Interviewer: What surface does this nanobody cover on its target, the UPF0102 protein PCC7424_1324 from Cyanophyceae?

Designer: It covers a helical face, an adjoining hydrophobic loop and the C-terminal tail. All structures and outcomes here are computed predictions, with no binding measured.

Interviewer: The target sequence is: MTTIGELGEKLVSEWLKTQEWSILQHRWRCRWGEIDIISQSTTDHSLAFIEVKTRNSRNWDSDGLLAINEKKQIKLIKSASLFLGEYPSLALFPCRFDVALVSYKKAKSSLSFQGLSEISLGKSVFWEGYQLTLNQYLESAFEVNIEL

The starting binder is: QVQLQESGGGLVQAGGSLRLSCAASGRTSSITEMGWYRQAPGKEREFVATISRDGSTDYADSVKGRFTISRDNAKNTVYLQMNSLKPEDTAVYYCAARALLRALNLSGVDVPRSYWGQGTQVTVSS

Claim: the Y115F variant, edited in the binder's CDR3 loop, binds better than the start. Agree or disagree?

Designer: Disagree; it is predicted to bind worse. Binder Y115 only grazes target I146, yet removing its hydroxyl leaves no reliable pose. That contact doesn't explain the loss. The start remains the incumbent, our best design so far.

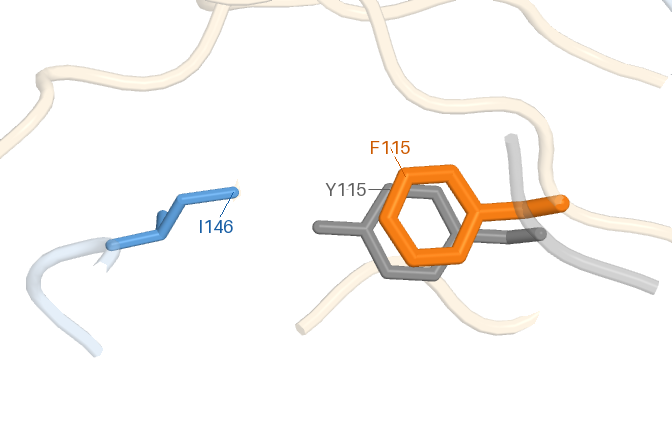
Y115F beside target I146, with the old side chain gray, the new one orange and target residues blue. The close-ups each come from a single predicted structure, whose polar contacts are dashed; the text follows the consensus of the predictions, so the two can differ.

Interviewer: Tell me if S107G, in CDR3, compromises binding.

Designer: It doesn't; it strengthens predicted binding, and the edit is kept. Either residue only brushes target E70 and I74, but binder L106 gains a backbone hydrogen bond to target E70, while some packing on the tail is lost. Glycine may let the loop turn more comfortably.

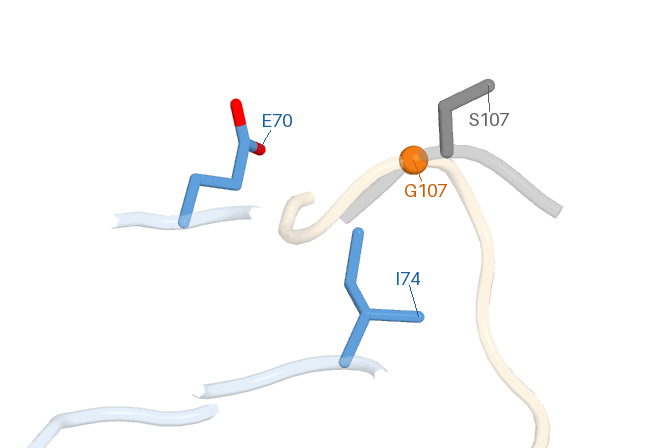
S107G near target E70 and I74.

Interviewer: Does A103L with L104H, both in CDR3, impair binding?

Designer: Yes, predicted binding is severely impaired. In the incumbent, A103 skims the tail, while L104 pairs backbones with target N145 and rests against N145, I146 and E147. The variant cannot be placed confidently, and neither edit can be blamed alone.

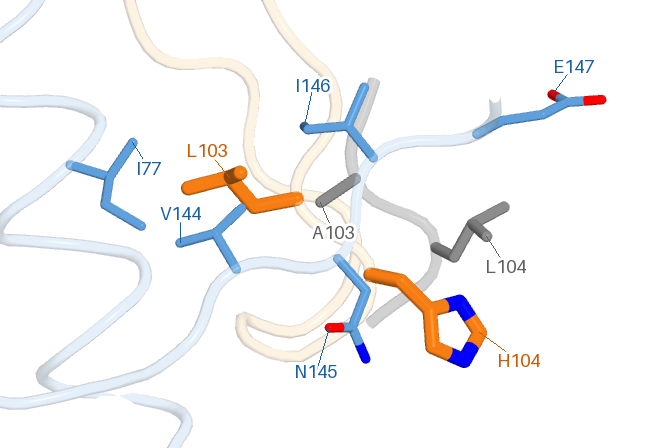
A103L and L104H, laid onto the incumbent's pose, with target I77 and V144 through E147.

Interviewer: Is R98Y with S114A, near the ends of CDR3, harmful or helpful?

Designer: Very harmful, by prediction. Binder R98 hydrogen-bonds to the target backbone at S81, and binder S114 does so at L92 and F93. The variant has no dependable pose. Losing these polar anchors could be why, though their effects aren't separated.

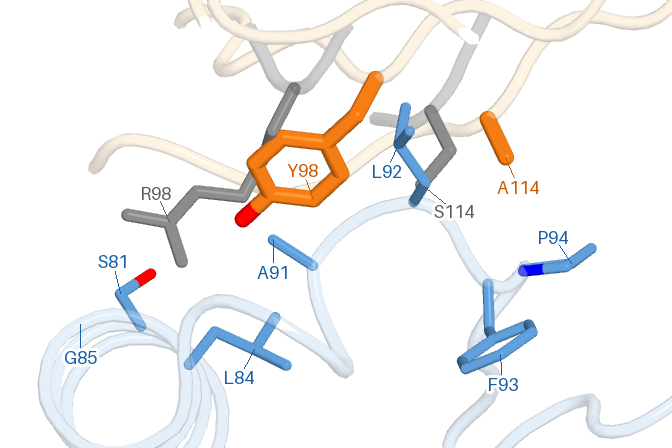
R98Y and S114A among target S81, L84, L92 and F93.

Interviewer: Claim: R98K alone binds better than the incumbent. Agree or disagree?

Designer: Disagree; it is modelled as far worse, with no trustworthy placement. Lysine keeps the charge, but in this setting it may not reproduce arginine's bond to target S81 or its packing against L84.

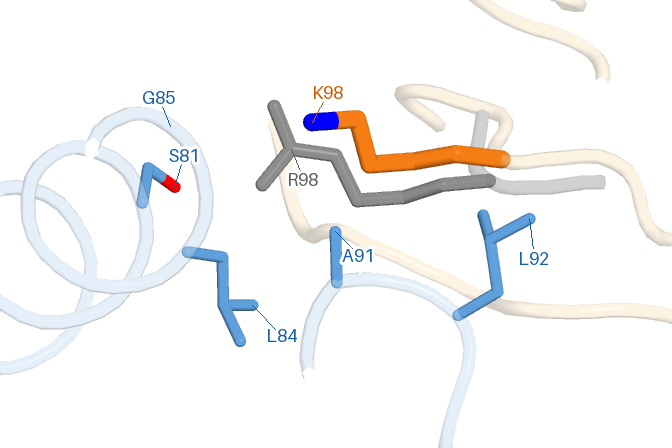
R98K with target S81, L84 and L92.

Interviewer: Tell me if E33L, in CDR1, compromises binding.

Designer: It doesn't; computed binding improves, making this the incumbent. Both side chains lie against target L92, and binder L106 regains contact with target V144. Leucine probably suits that hydrophobic neighbor better than a carboxylate, which is costly to take out of water.

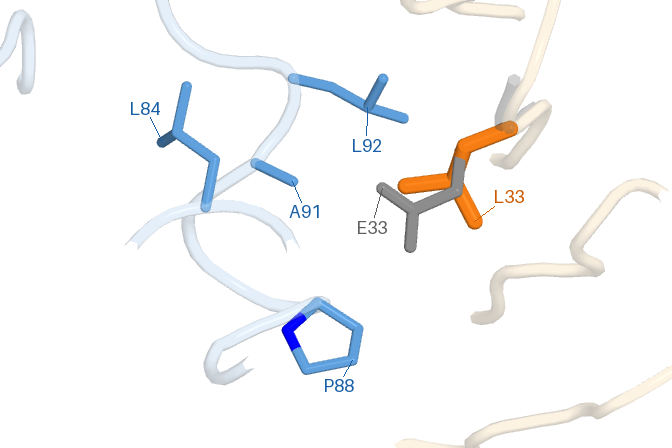
E33L beside target P88, A91 and L92.

Interviewer: Does V109Y, in CDR3, impair binding?

Designer: Yes, it is predicted to impair it greatly. Binder V109 nestles among I74, I77 and K78 on the target helix. Tyrosine loses I77, and binder L106 loses its bond to target E70. The ring may be too bulky to sit there.

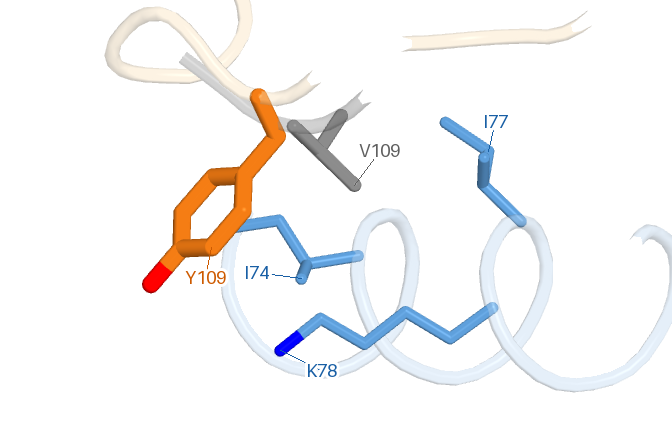
V109Y against target I74, I77 and K78.

Interviewer: Is R27L in CDR1 with S114Y in CDR3 harmful or helpful?

Designer: Very harmful, the prediction suggests, and no convincing pose emerges. Leucine cannot make binder R27's hydrogen bond to the backbone of target E147, and tyrosine may crowd the spot where serine bonds to target L92 and F93. Either could be responsible.

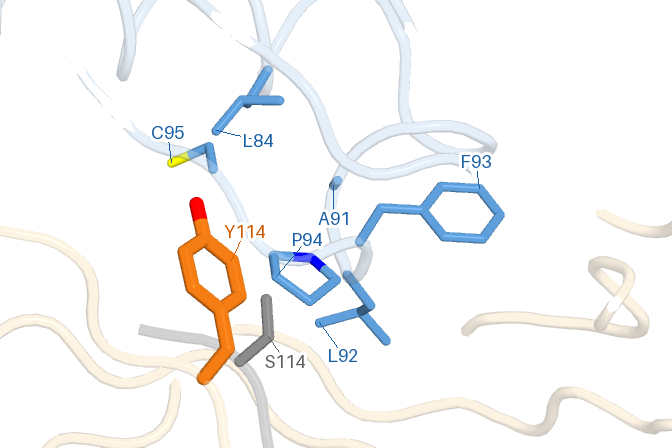
S114Y near target L92, F93 and P94.

Interviewer: Claim: the variant combining R98K and L104K beats the incumbent. Agree or disagree?

Designer: Agree, it is expected to bind better, and both edits carry forward. Binder position 98 leaves target S81 and L84 to bond with the backbone of A91 and F93 and lean on L92. Binder K104 keeps leucine's tail contacts, while binder R102 gains backbone pairing with target E147. R98K fared badly before, so its effect seems to depend on context: L104K, the E33L now present, or both.

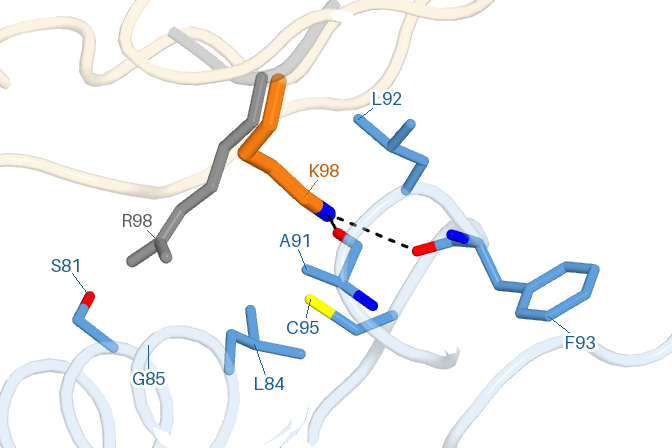
R98K among target S81, L84, A91, L92 and F93.

Interviewer: Tell me if V109L compromises binding.

Designer: Yes, heavily, according to the prediction. Leucine still meets target I74, I77 and K78, but binder K98 loses its hold on target A91, L92 and F93. The longer side chain may shift the binder enough to disturb a distant anchor.

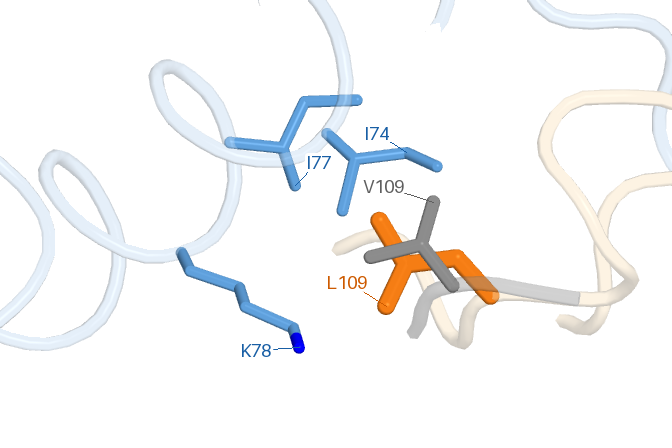
V109L against target I74, I77 and K78.

Interviewer: Does V109I impair binding?

Designer: Yes, modelled binding is impaired. Isoleucine keeps target I74 and I77 but loses K78, and binder N105 loses its bond to target E143. It branches like valine, so even one extra carbon seems too much.

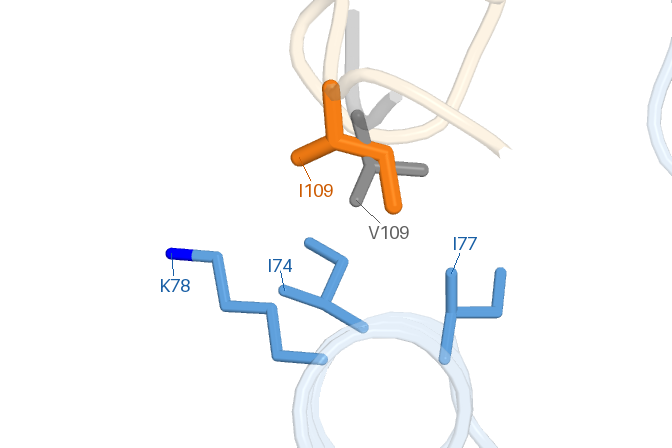
V109I beside target I74, I77 and K78.

Interviewer: Is R102Y, in CDR3, harmful or helpful?

Designer: Very harmful, as computed. Arginine pairs backbones with target E147 and lies against it, whereas tyrosine hardly reaches the tail. Binder K104 also loses packing against target N145, and binder L106 its bond to target E70.

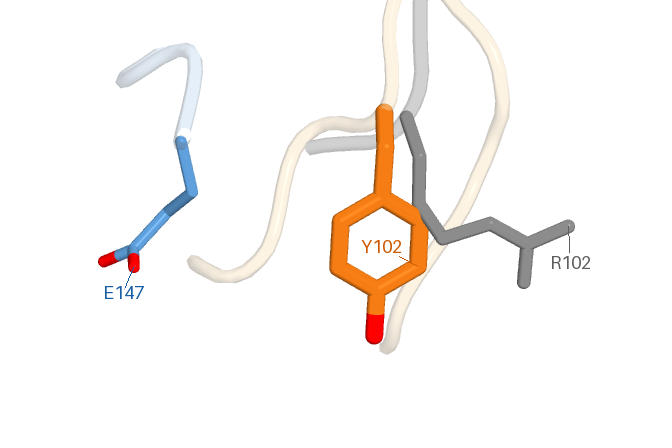
R102Y near target E147.

Interviewer: Claim: the G107P variant binds better than the incumbent. Agree or disagree?

Designer: Disagree; predicted binding is worse. Contact with target E70 and I74 stays marginal, but binder L106 loses its bond to target E70, and binder V109 slips off target K78. Proline's rigid ring may prevent a turn that glycine allows.

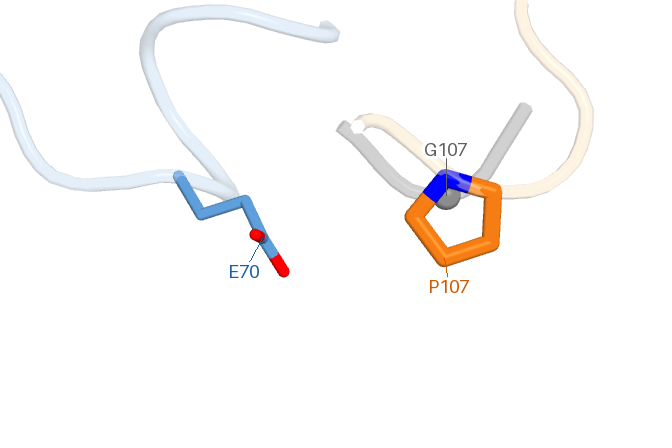
G107P near target E70.

Interviewer: Tell me if A103L with L106I, both in CDR3, compromises binding.

Designer: Yes, expected binding falls sharply. Binder L103 now presses against target V144. Binder position 106 trades target Q73 and V144 for I74 and loses its backbone bond to E70. Between them, binder N105 loses its bonds to target E143 and N145. The loop seems displaced, though by which edit is unclear.

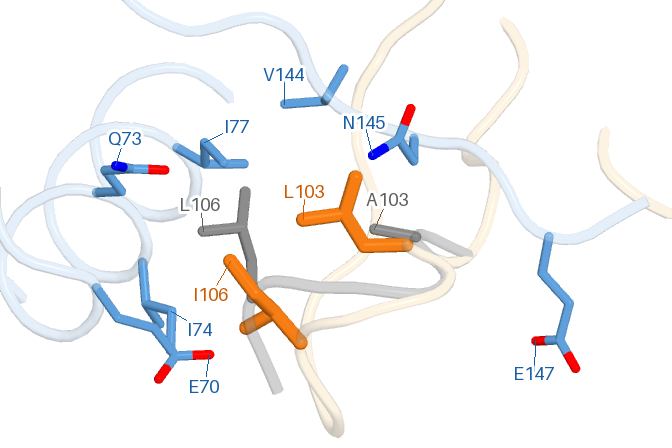
A103L and L106I among target E70, Q73, I74 and V144.

Interviewer: Does R102P impair binding?

Designer: No; predicted binding is about the same, and the incumbent stays. Proline gives up the backbone pairing with target E147 and scarcely meets the tail. That pairing therefore looks dispensable, and tyrosine's penalty more likely came from disturbing its neighbors.

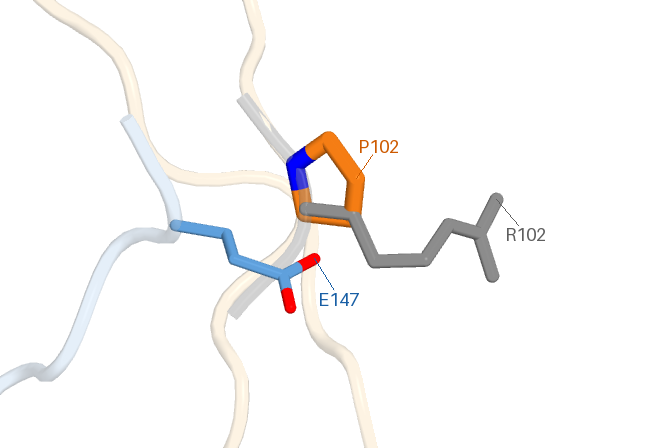
R102P near target E147.

Interviewer: Is K104R harmful or helpful?

Designer: Helpful, by prediction, so it is kept. Arginine retains backbone pairing with target N145 and contact with E147, though it leaves I146. Binder N105 gains packing against target N145, and binder P112 against target C95. Arginine's broad charged group may suit the acidic tail, but no salt bridge from it appears.

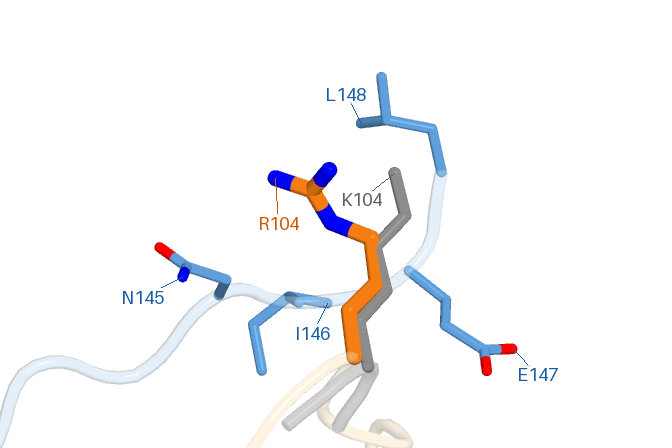
K104R beside target N145, I146, E147 and L148.

Interviewer: Which design comes out best overall?

Designer: The one carrying E33L, R98K, L104R and S107G. It is predicted to bind far better than the start, with a confidently modelled interface.

Its sequence is: QVQLQESGGGLVQAGGSLRLSCAASGRTSSITLMGWYRQAPGKEREFVATISRDGSTDYADSVKGRFTISRDNAKNTVYLQMNSLKPEDTAVYYCAAKALLRARNLGGVDVPRSYWGQGTQVTVSS

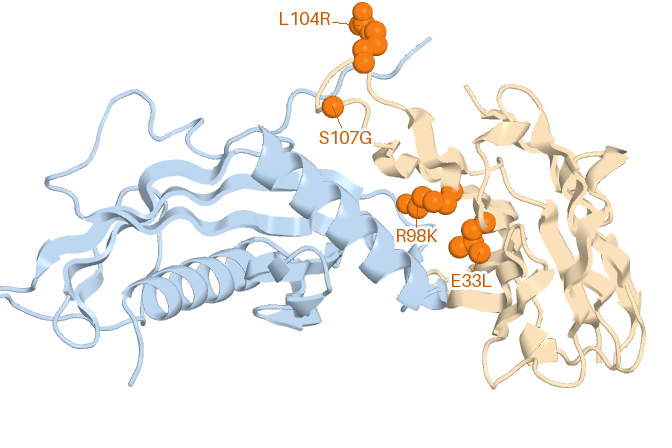
The final complex, with the target pale blue, the binder pale orange and side chains that differ from the start as orange spheres.

Interviewer: What does this target want from a binder?

Designer: The predictions favor hydrophobic cover around target L92 and F93, supplied by binder L33, Y37 and W116, with binder K98 and S114 bonding to that loop's backbone. Lysine at 98 is favored only in designs that also have L33 and a basic residue at 104.

Along the target's tail, they favor arginine at binder 104 and the hydrogen bonds of binder N105. Against the helix, they favor flexible glycine at binder 107, compact valine at 109, and a binder L106 backbone that reaches target E70.

They disfavor larger side chains at binder 109, proline at 107, tyrosine at 102 and phenylalanine at 115. Enlarging binder A103 or replacing S114 also looks risky, although those changes appear only alongside other edits.